Biochemist: The site on this target, an antitoxin Xre/MbcA/ParS-like toxin-binding domain-containing protein from Micrococcaceae, mixes greasy side chains with exposed backbone and charged groups. How does a nanobody cover the hydrophobic parts without stranding the polar ones?

The target sequence is: MMSETVRTHSAAEFPVRDVSEIVQELTEVFGPSLLSFIMEVDSRSLQRWAGGHGIRYDSEKRVRDLDTVVTFLRQKEEPATIRAWFMGMNPQLDDASPAETIRDGSARDVMAAARAYFNAA

The starting nanobody is: DVQLVESGGGLVQAGGSLRLSCAASGFTFSKYGMYWGRQAPGKGREWVSGIFRSPSNIYYADSVKGRFTISRDNAKNTLYLQMNNLKPEDTALYYCARGNAENPGVMYWGQGTQVTVSS

Here is the predicted structure of the unmutated complex.
Amino acid sequence: MMSETVRTHSAAEFPVRDVSEIVQELTEVFGPSLLSFIMEVDSRSLQRWAGGHGIRYDSEKRVRDLDTVVTFLRQKEEPATIRAWFMGMNPQLDDASPAETIRDGSARDVMAAARAYFNAA
Amino acid sequence: DVQLVESGGGLVQAGGSLRLSCAASGFTFSKYGMYWGRQAPGKGREWVSGIFRSPSNIYYADSVKGRFTISRDNAKNTLYLQMNNLKPEDTALYYCARGNAENPGVMYWGQGTQVTVSS
């Protein structure tokens, strides 16, 4: 039995994006191995999340935090550039990488670094 | 100039081992995360493994976990990939790379070293 999704058309409002869609897009940016590292899960968990299954609150929060940074950077940058930025050393992050910093739970610091990068460009 | 020079590739029988090296110069090696990628014939590039500035932060592709070991020697400015129990599907051009959060959009790559695994 399939149920119809409720559709909302409002010029002033966008629905919250589904976590499965976010995981699919993040996988395109980072590839499965780096994304698995950032999320501290194996690729099977990523596949389940992309299929709409089994994501815990803590993991969903990290996925959405990472998505916020990536979406911000996507205003100017292509996926390969964003991945390279996440893989490199960042002086604002005490010479840690954005990838490690997201993994450590400090998404606020990564977003601040992303804003600094974006404004300097 | 940033230079990355891979070595250690070759022809090996399935089940065998190889150790790849990436000699780095032109930057402060110890401050950067370093990565191994590979490209098999007719396929896109695939990230194999990475080791960050914090050397306990390591990742592997699922297809190589338990068989490959990444390491670095900051005193010698060298990145390594120990490849054990090689399979024909590991046949590829292997290259090392350095990320660059300070100059986004610039990824430095070596020329690569060929690994061929015969069945």

Structural biologist: We can compare mutants, though every structure, gain and loss here is a computational estimate, not a measurement. Numbering is sequential along each chain, with no antibody scheme.

Biochemist: Is the effect of the binder swap Tyr32→Met on affinity positive, negative or null?

Structural biologist: Positive, by prediction, so it is carried forward. Tyr32, in CDR1, rests against the target's Met89, whereas Met32 has no consistent partner in this model. The contacts don't explain the gain.

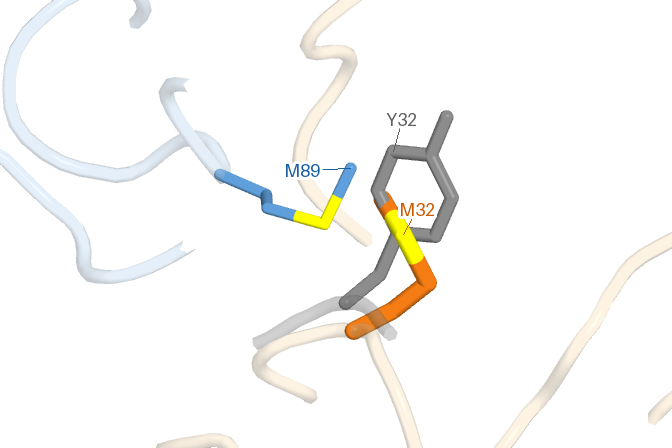
Tyr32→Met, with the old side chain in gray, the new one in orange and the target's Met89 in blue. Each close-up shows one of several predicted models, with close polar atoms joined by dashes; only those that persist from model to model count as bonds in the text.

Biochemist: Where does Asn57→His stand relative to the best design so far?

Structural biologist: Far behind in predicted binding. Asn57, in CDR2, lies against the target's Phe37 and hydrogen-bonds to its Glu100 and Arg103. Histidine loses the Arg103 bond, and a new contact between binder Trp47 and target Arg83 doesn't compensate. The compact amide probably fits these charged neighbours better than a ring.

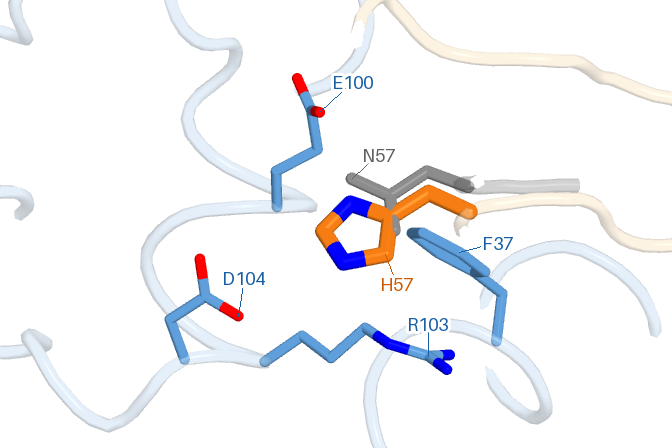
Asn57→His, with target Phe37, Glu100, Arg103 and Asp104.

Biochemist: Is Ser54→Asn likely to gain or lose affinity?

Structural biologist: It is expected to gain, and joins Met32 in the design. Either side chain at this CDR2 position only grazes target Glu100. Binder Arg53 loses a hydrogen bond to the backbone of target Asp94, and binder Pro104 loses contact with target Trp85, so the benefit has no evident source.

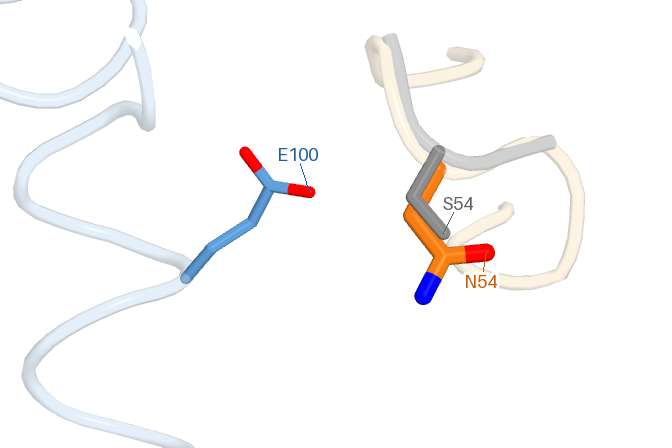
Ser54→Asn, with target Glu100.

Biochemist: What effect does Met107→Leu have on affinity?

Structural biologist: A negative one, as modelled. Met107, in CDR3, lies across the target's Ala84 and Met87. Leucine keeps only Ala84, although binder Pro104 regains target Trp85. Both are hydrophobic, but branched leucine seems to lack methionine's reach.

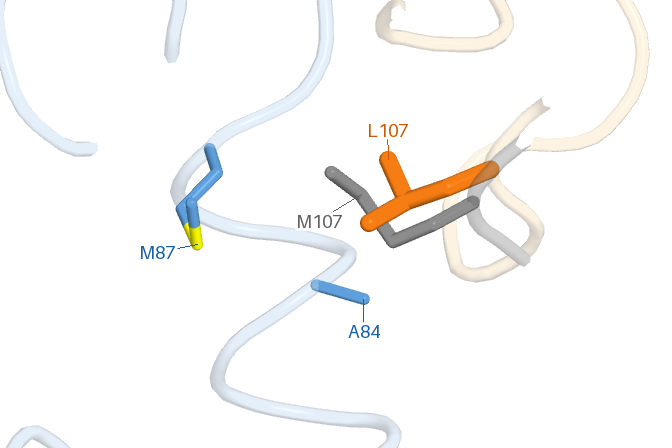
Met107→Leu, with target Ala84 and Met87.

Biochemist: How does Gly105→Ala compare with the best design so far?

Structural biologist: It is predicted to fall behind. Gly105, in CDR3, skims the target's Thr81 and Ala84. Alanine skims only Thr81, while binder Pro104 again meets target Trp85. The loop may need glycine's small size or backbone freedom.

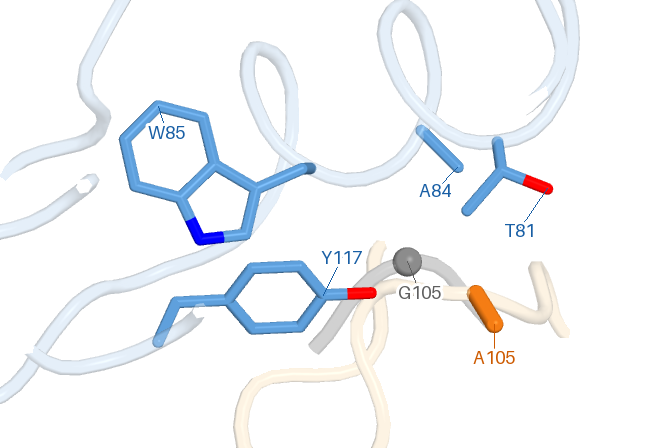
Gly105→Ala, with target Thr81, Ala84, Trp85 and Tyr117.

Biochemist: Would Tyr35→Ser gain or lose affinity?

Structural biologist: Lose, according to the prediction. Tyr35, in CDR1, both presses on target Met87 and hydrogen-bonds to its backbone. Serine only brushes Met87 and nearby Arg83, its hydroxyl presumably too far away to bond. Binder Phe52 picks up target Leu34 and Met87 without making up the difference.

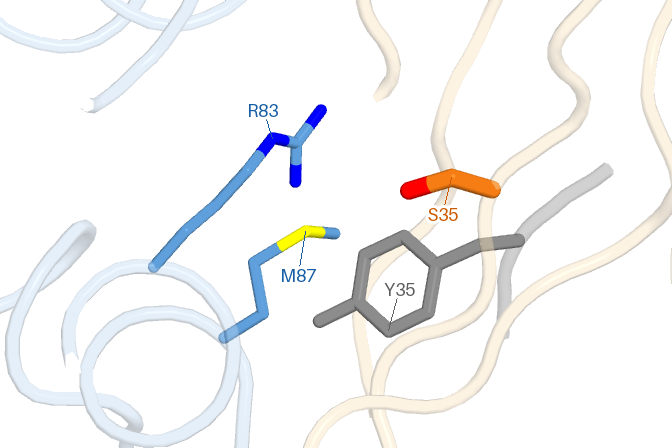
Tyr35→Ser, with target Arg83 and Met87.

Biochemist: Is Val106→Tyr positive, negative or null for binding?

Structural biologist: Strongly negative in the model. At this CDR3 position, valine and tyrosine alike hardly reach target Ala84, so the contacts offer no explanation. A large ring might disturb the loop's own shape.

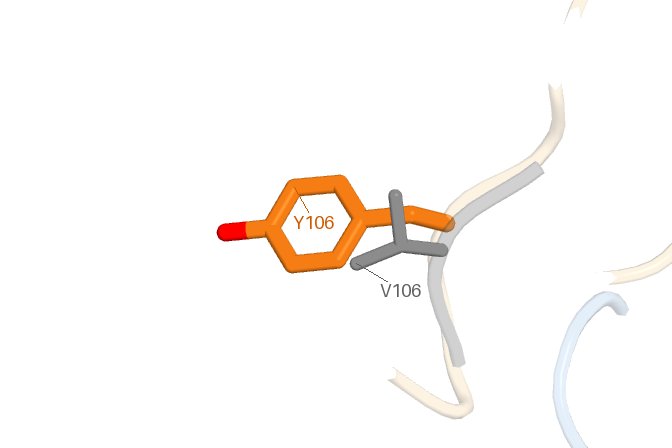
Val106→Tyr, with no target residue near enough to draw.

Biochemist: Where does the Asn54→Asp mutant stand?

Structural biologist: Behind the best design so far, as computed. Aspartate still just grazes target Glu100, but now sets one negative charge near another, which may be the cost. Binder Arg53 and Pro104 recover their contacts with target Asp94 and Trp85, so added contacts need not mean a better design.

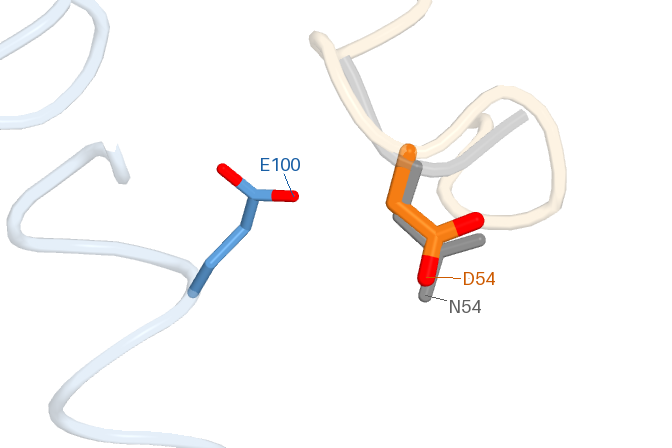
Asn54→Asp, with target Glu100.

Biochemist: Should Phe52→Pro gain or lose affinity?

Structural biologist: It is predicted to lose heavily. Phe52, in CDR2, nestles among the target's Phe37, Ser97, Ala99 and Glu100. With proline, the nanobody can't be placed reliably on the target. The swap removes a broad aromatic surface and constrains the backbone, and either could matter.

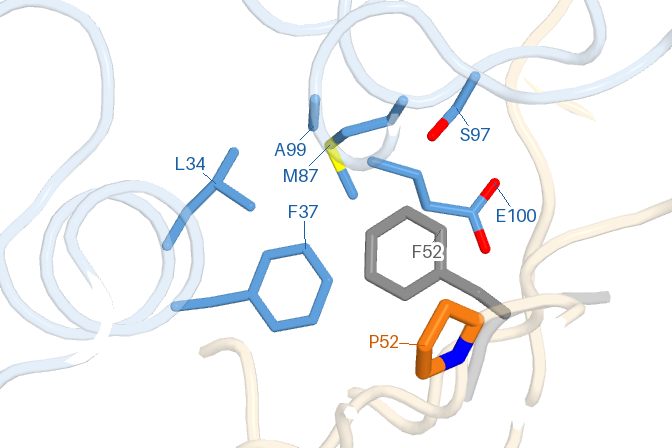
Phe52→Pro, with target Leu34, Phe37, Met87, Ser97, Ala99 and Glu100.

Biochemist: Which way does Asn57→Ser move affinity?

Structural biologist: Sharply downward, by prediction. Serine stays against target Phe37 but gives up asparagine's packing and hydrogen bond with target Glu100, while binder Pro104 regains target Trp85. Taken with histidine, this suggests that the position needs polar groups at a particular reach and angle.

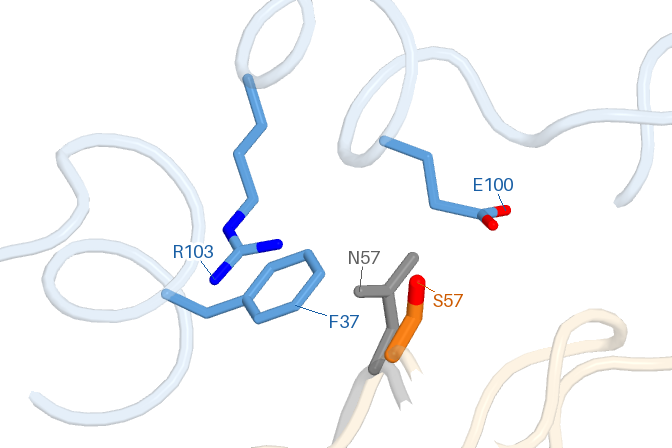
Asn57→Ser, with target Phe37, Glu100 and Arg103.

Biochemist: Is Phe52→Thr ahead of the best design so far, behind it or level?

Structural biologist: Far behind in the predictions, with no trustworthy binding arrangement. Threonine lacks proline's backbone constraint, so the likelier common cause is losing the ring that spans the target's Phe37, Ser97, Ala99 and Glu100.

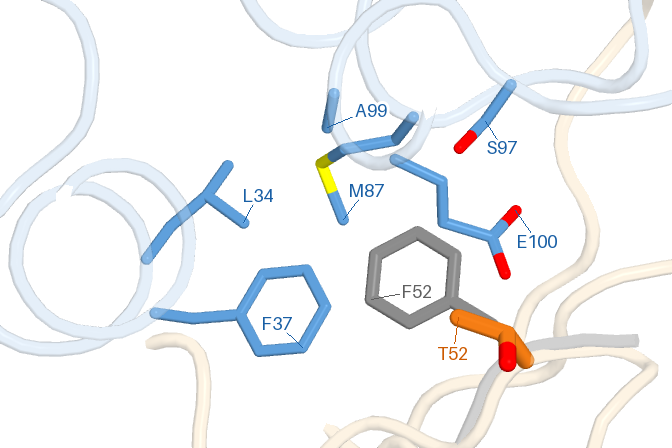
Phe52→Thr laid onto the earlier design's pose, with target Leu34, Phe37, Met87, Ser97, Ala99 and Glu100.

Biochemist: Do you expect Tyr59→Leu to gain or lose affinity?

Structural biologist: A large loss is expected. Tyr59, in CDR2, covers Ser33, Leu34 and Phe37 on a target helix, and with leucine the model settles on no convincing complex. Hydrophobicity alone seems insufficient here, perhaps because leucine lacks the ring's length and flat face.

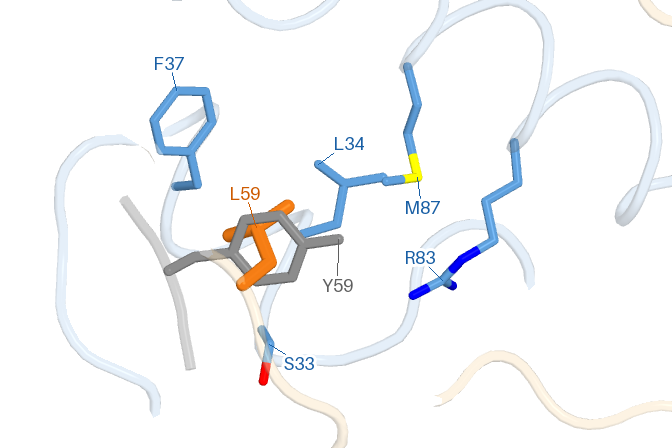
Tyr59→Leu, with target Ser33, Leu34, Phe37, Arg83 and Met87.

Biochemist: What is the effect of Gly105→Val?

Structural biologist: Strongly negative for predicted affinity. Valine sits against target Thr81, which glycine only skims, and binder Pro104 regains target Trp85. Yet the penalty grows from alanine to valine, suggesting that bulk here strains the loop or its approach to the target.

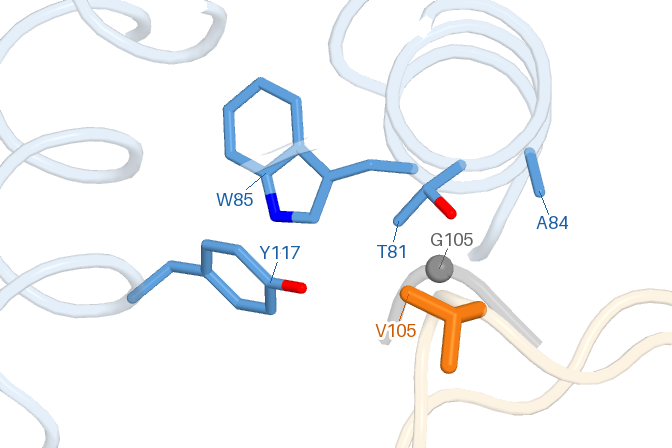
Gly105→Val, with target Thr81, Ala84, Trp85 and Tyr117.

Biochemist: Where does Val106→Ile fall against the best design so far?

Structural biologist: Behind, as modelled. Valine's faint touch on target Ala84 disappears, and binder Pro104 meets target Trp85. Those shifts explain little, but since tyrosine fares worse still, room within the loop may be limited.

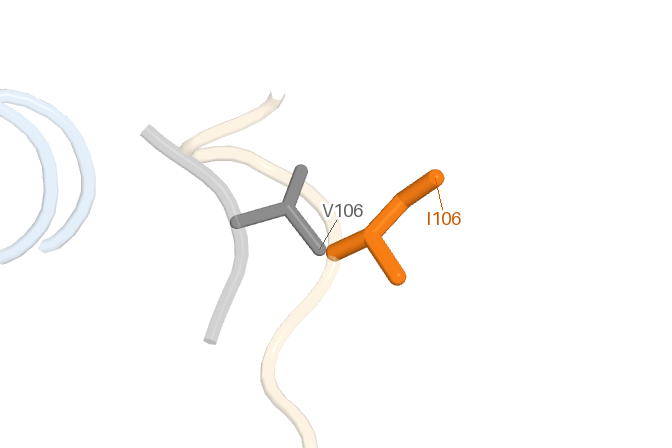
Val106→Ile, with no target residue near enough to draw.

Biochemist: Is Tyr35→Asn likely to gain or lose affinity?

Structural biologist: The prediction is a loss. Asparagine only brushes the target's Arg83 and Met87, forfeiting tyrosine's packing and backbone bond. Binder Trp47 also loses Met87, although binder Phe52 gains it and binder Tyr59 hydrogen-bonds to Arg83. Like serine, asparagine appears too short for tyrosine's two jobs.

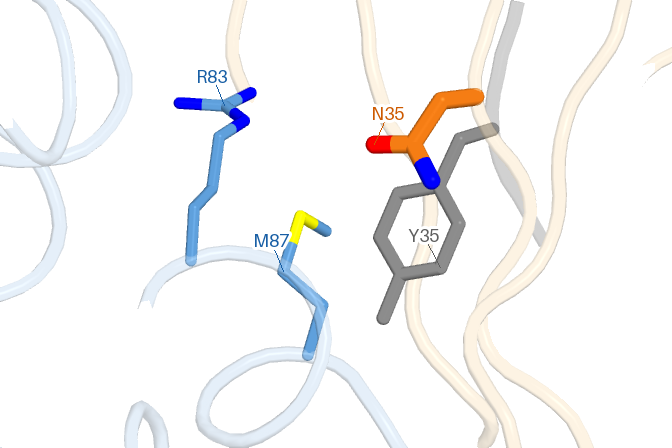
Tyr35→Asn, with target Arg83 and Met87.

Biochemist: Is the effect of Pro104→Met positive, negative or null?

Structural biologist: Positive in the model, so it is kept alongside Met32 and Asn54. Pro104, in CDR3, leans on target Tyr117, which methionine scarcely reaches. However, binder Asn103 now lies against Tyr117 and hydrogen-bonds to target Trp85. Removing proline may free the loop to seat that neighbour.

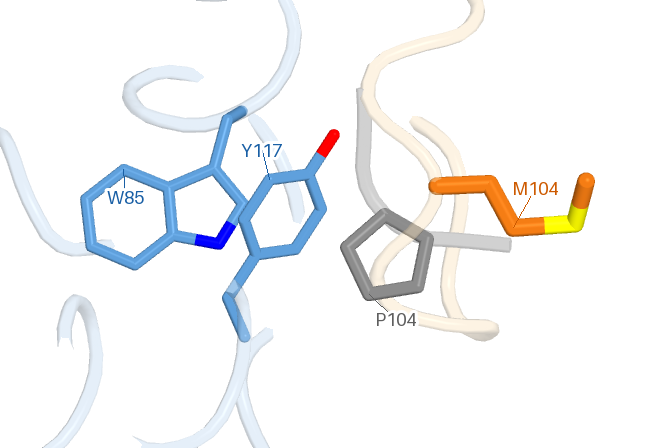
Pro104→Met, with target Trp85 and Tyr117.

Biochemist: Where does Met104→Tyr stand relative to that design?

Structural biologist: Behind in predicted binding. Methionine grazes target Tyr117, and tyrosine grazes both it and target Trp85 without settling against either. The contacts don't account for the loss, though a flexible chain may be easier to accommodate than a rigid ring.

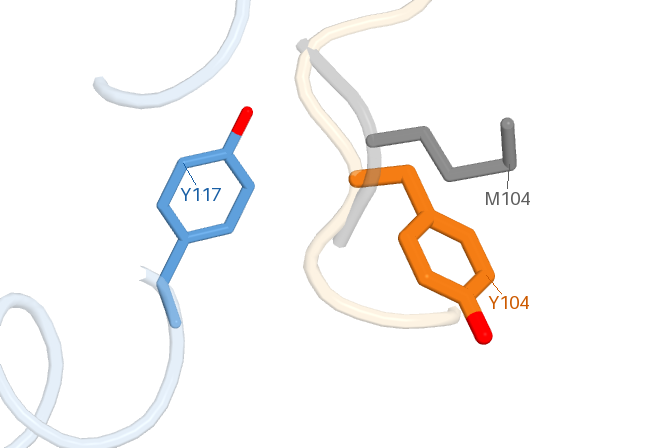
Met104→Tyr, with target Tyr117.

Biochemist: Would Tyr35→Arg gain or lose affinity?

Structural biologist: It is predicted to lose a great deal, and no dependable complex emerges. Arginine has the length that serine and asparagine lack, but it would bring a charge to where tyrosine meets the target's hydrophobic Met87, which is probably costly.

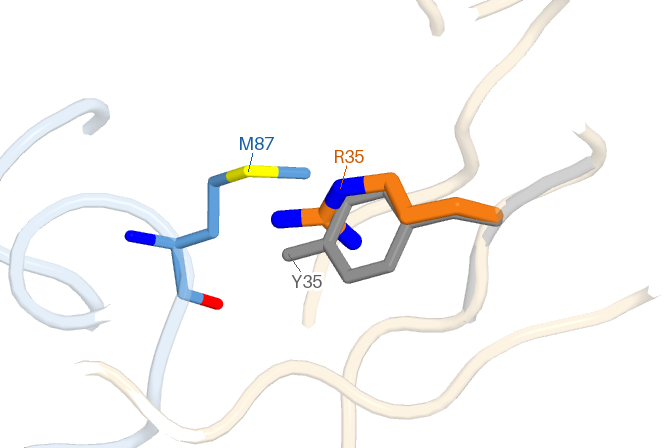
Tyr35→Arg laid onto the earlier design's pose, with target Met87.

Biochemist: Which design ranks best overall?

Structural biologist: Tyr32→Met + Ser54→Asn + Pro104→Met, which is predicted to be far better than the start and has a confidently modelled interface. In this complex, binder Met32 does rest on target Met89, and binder Arg53 forms a salt bridge with target Asp95.

Its sequence is: DVQLVESGGGLVQAGGSLRLSCAASGFTFSKMGMYWGRQAPGKGREWVSGIFRNPSNIYYADSVKGRFTISRDNAKNTLYLQMNNLKPEDTALYYCARGNAENMGVMYWGQGTQVTVSS

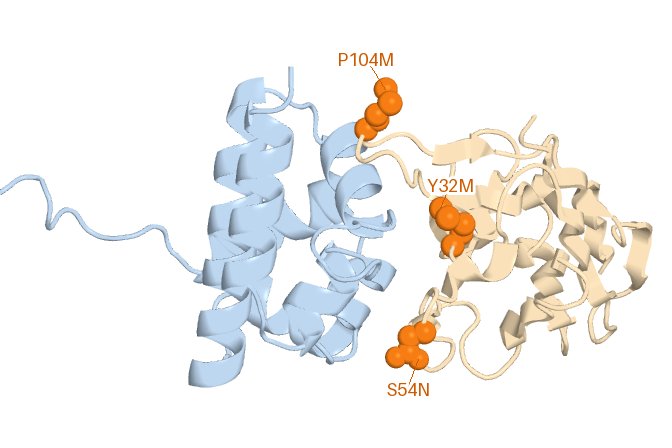
The whole final complex, with the target pale blue, the binder pale orange and the side chains that differ from the start as orange spheres.

Biochemist: So what does this target want from a binder?

Structural biologist: The predictions favor three aromatic binder residues: Tyr35 on target Met87 and its backbone, and Phe52 and Tyr59 around target Phe37. Beside them, they favor the amide of binder Asn57 for target Glu100 and Arg103, and the long, flexible binder Met107 over target Ala84 and Met87. The binder's Trp47, Arg53, Asp62 and Asn103 also make contacts, but no swap tests them.

The gains come at lightly engaged binder positions, with methionine at 32 and 104 and neutral asparagine at 54. The predictions disfavor replacing the three rings, putting a negative charge at 54 near target Glu100, and enlarging the binder's Gly105 or Val106.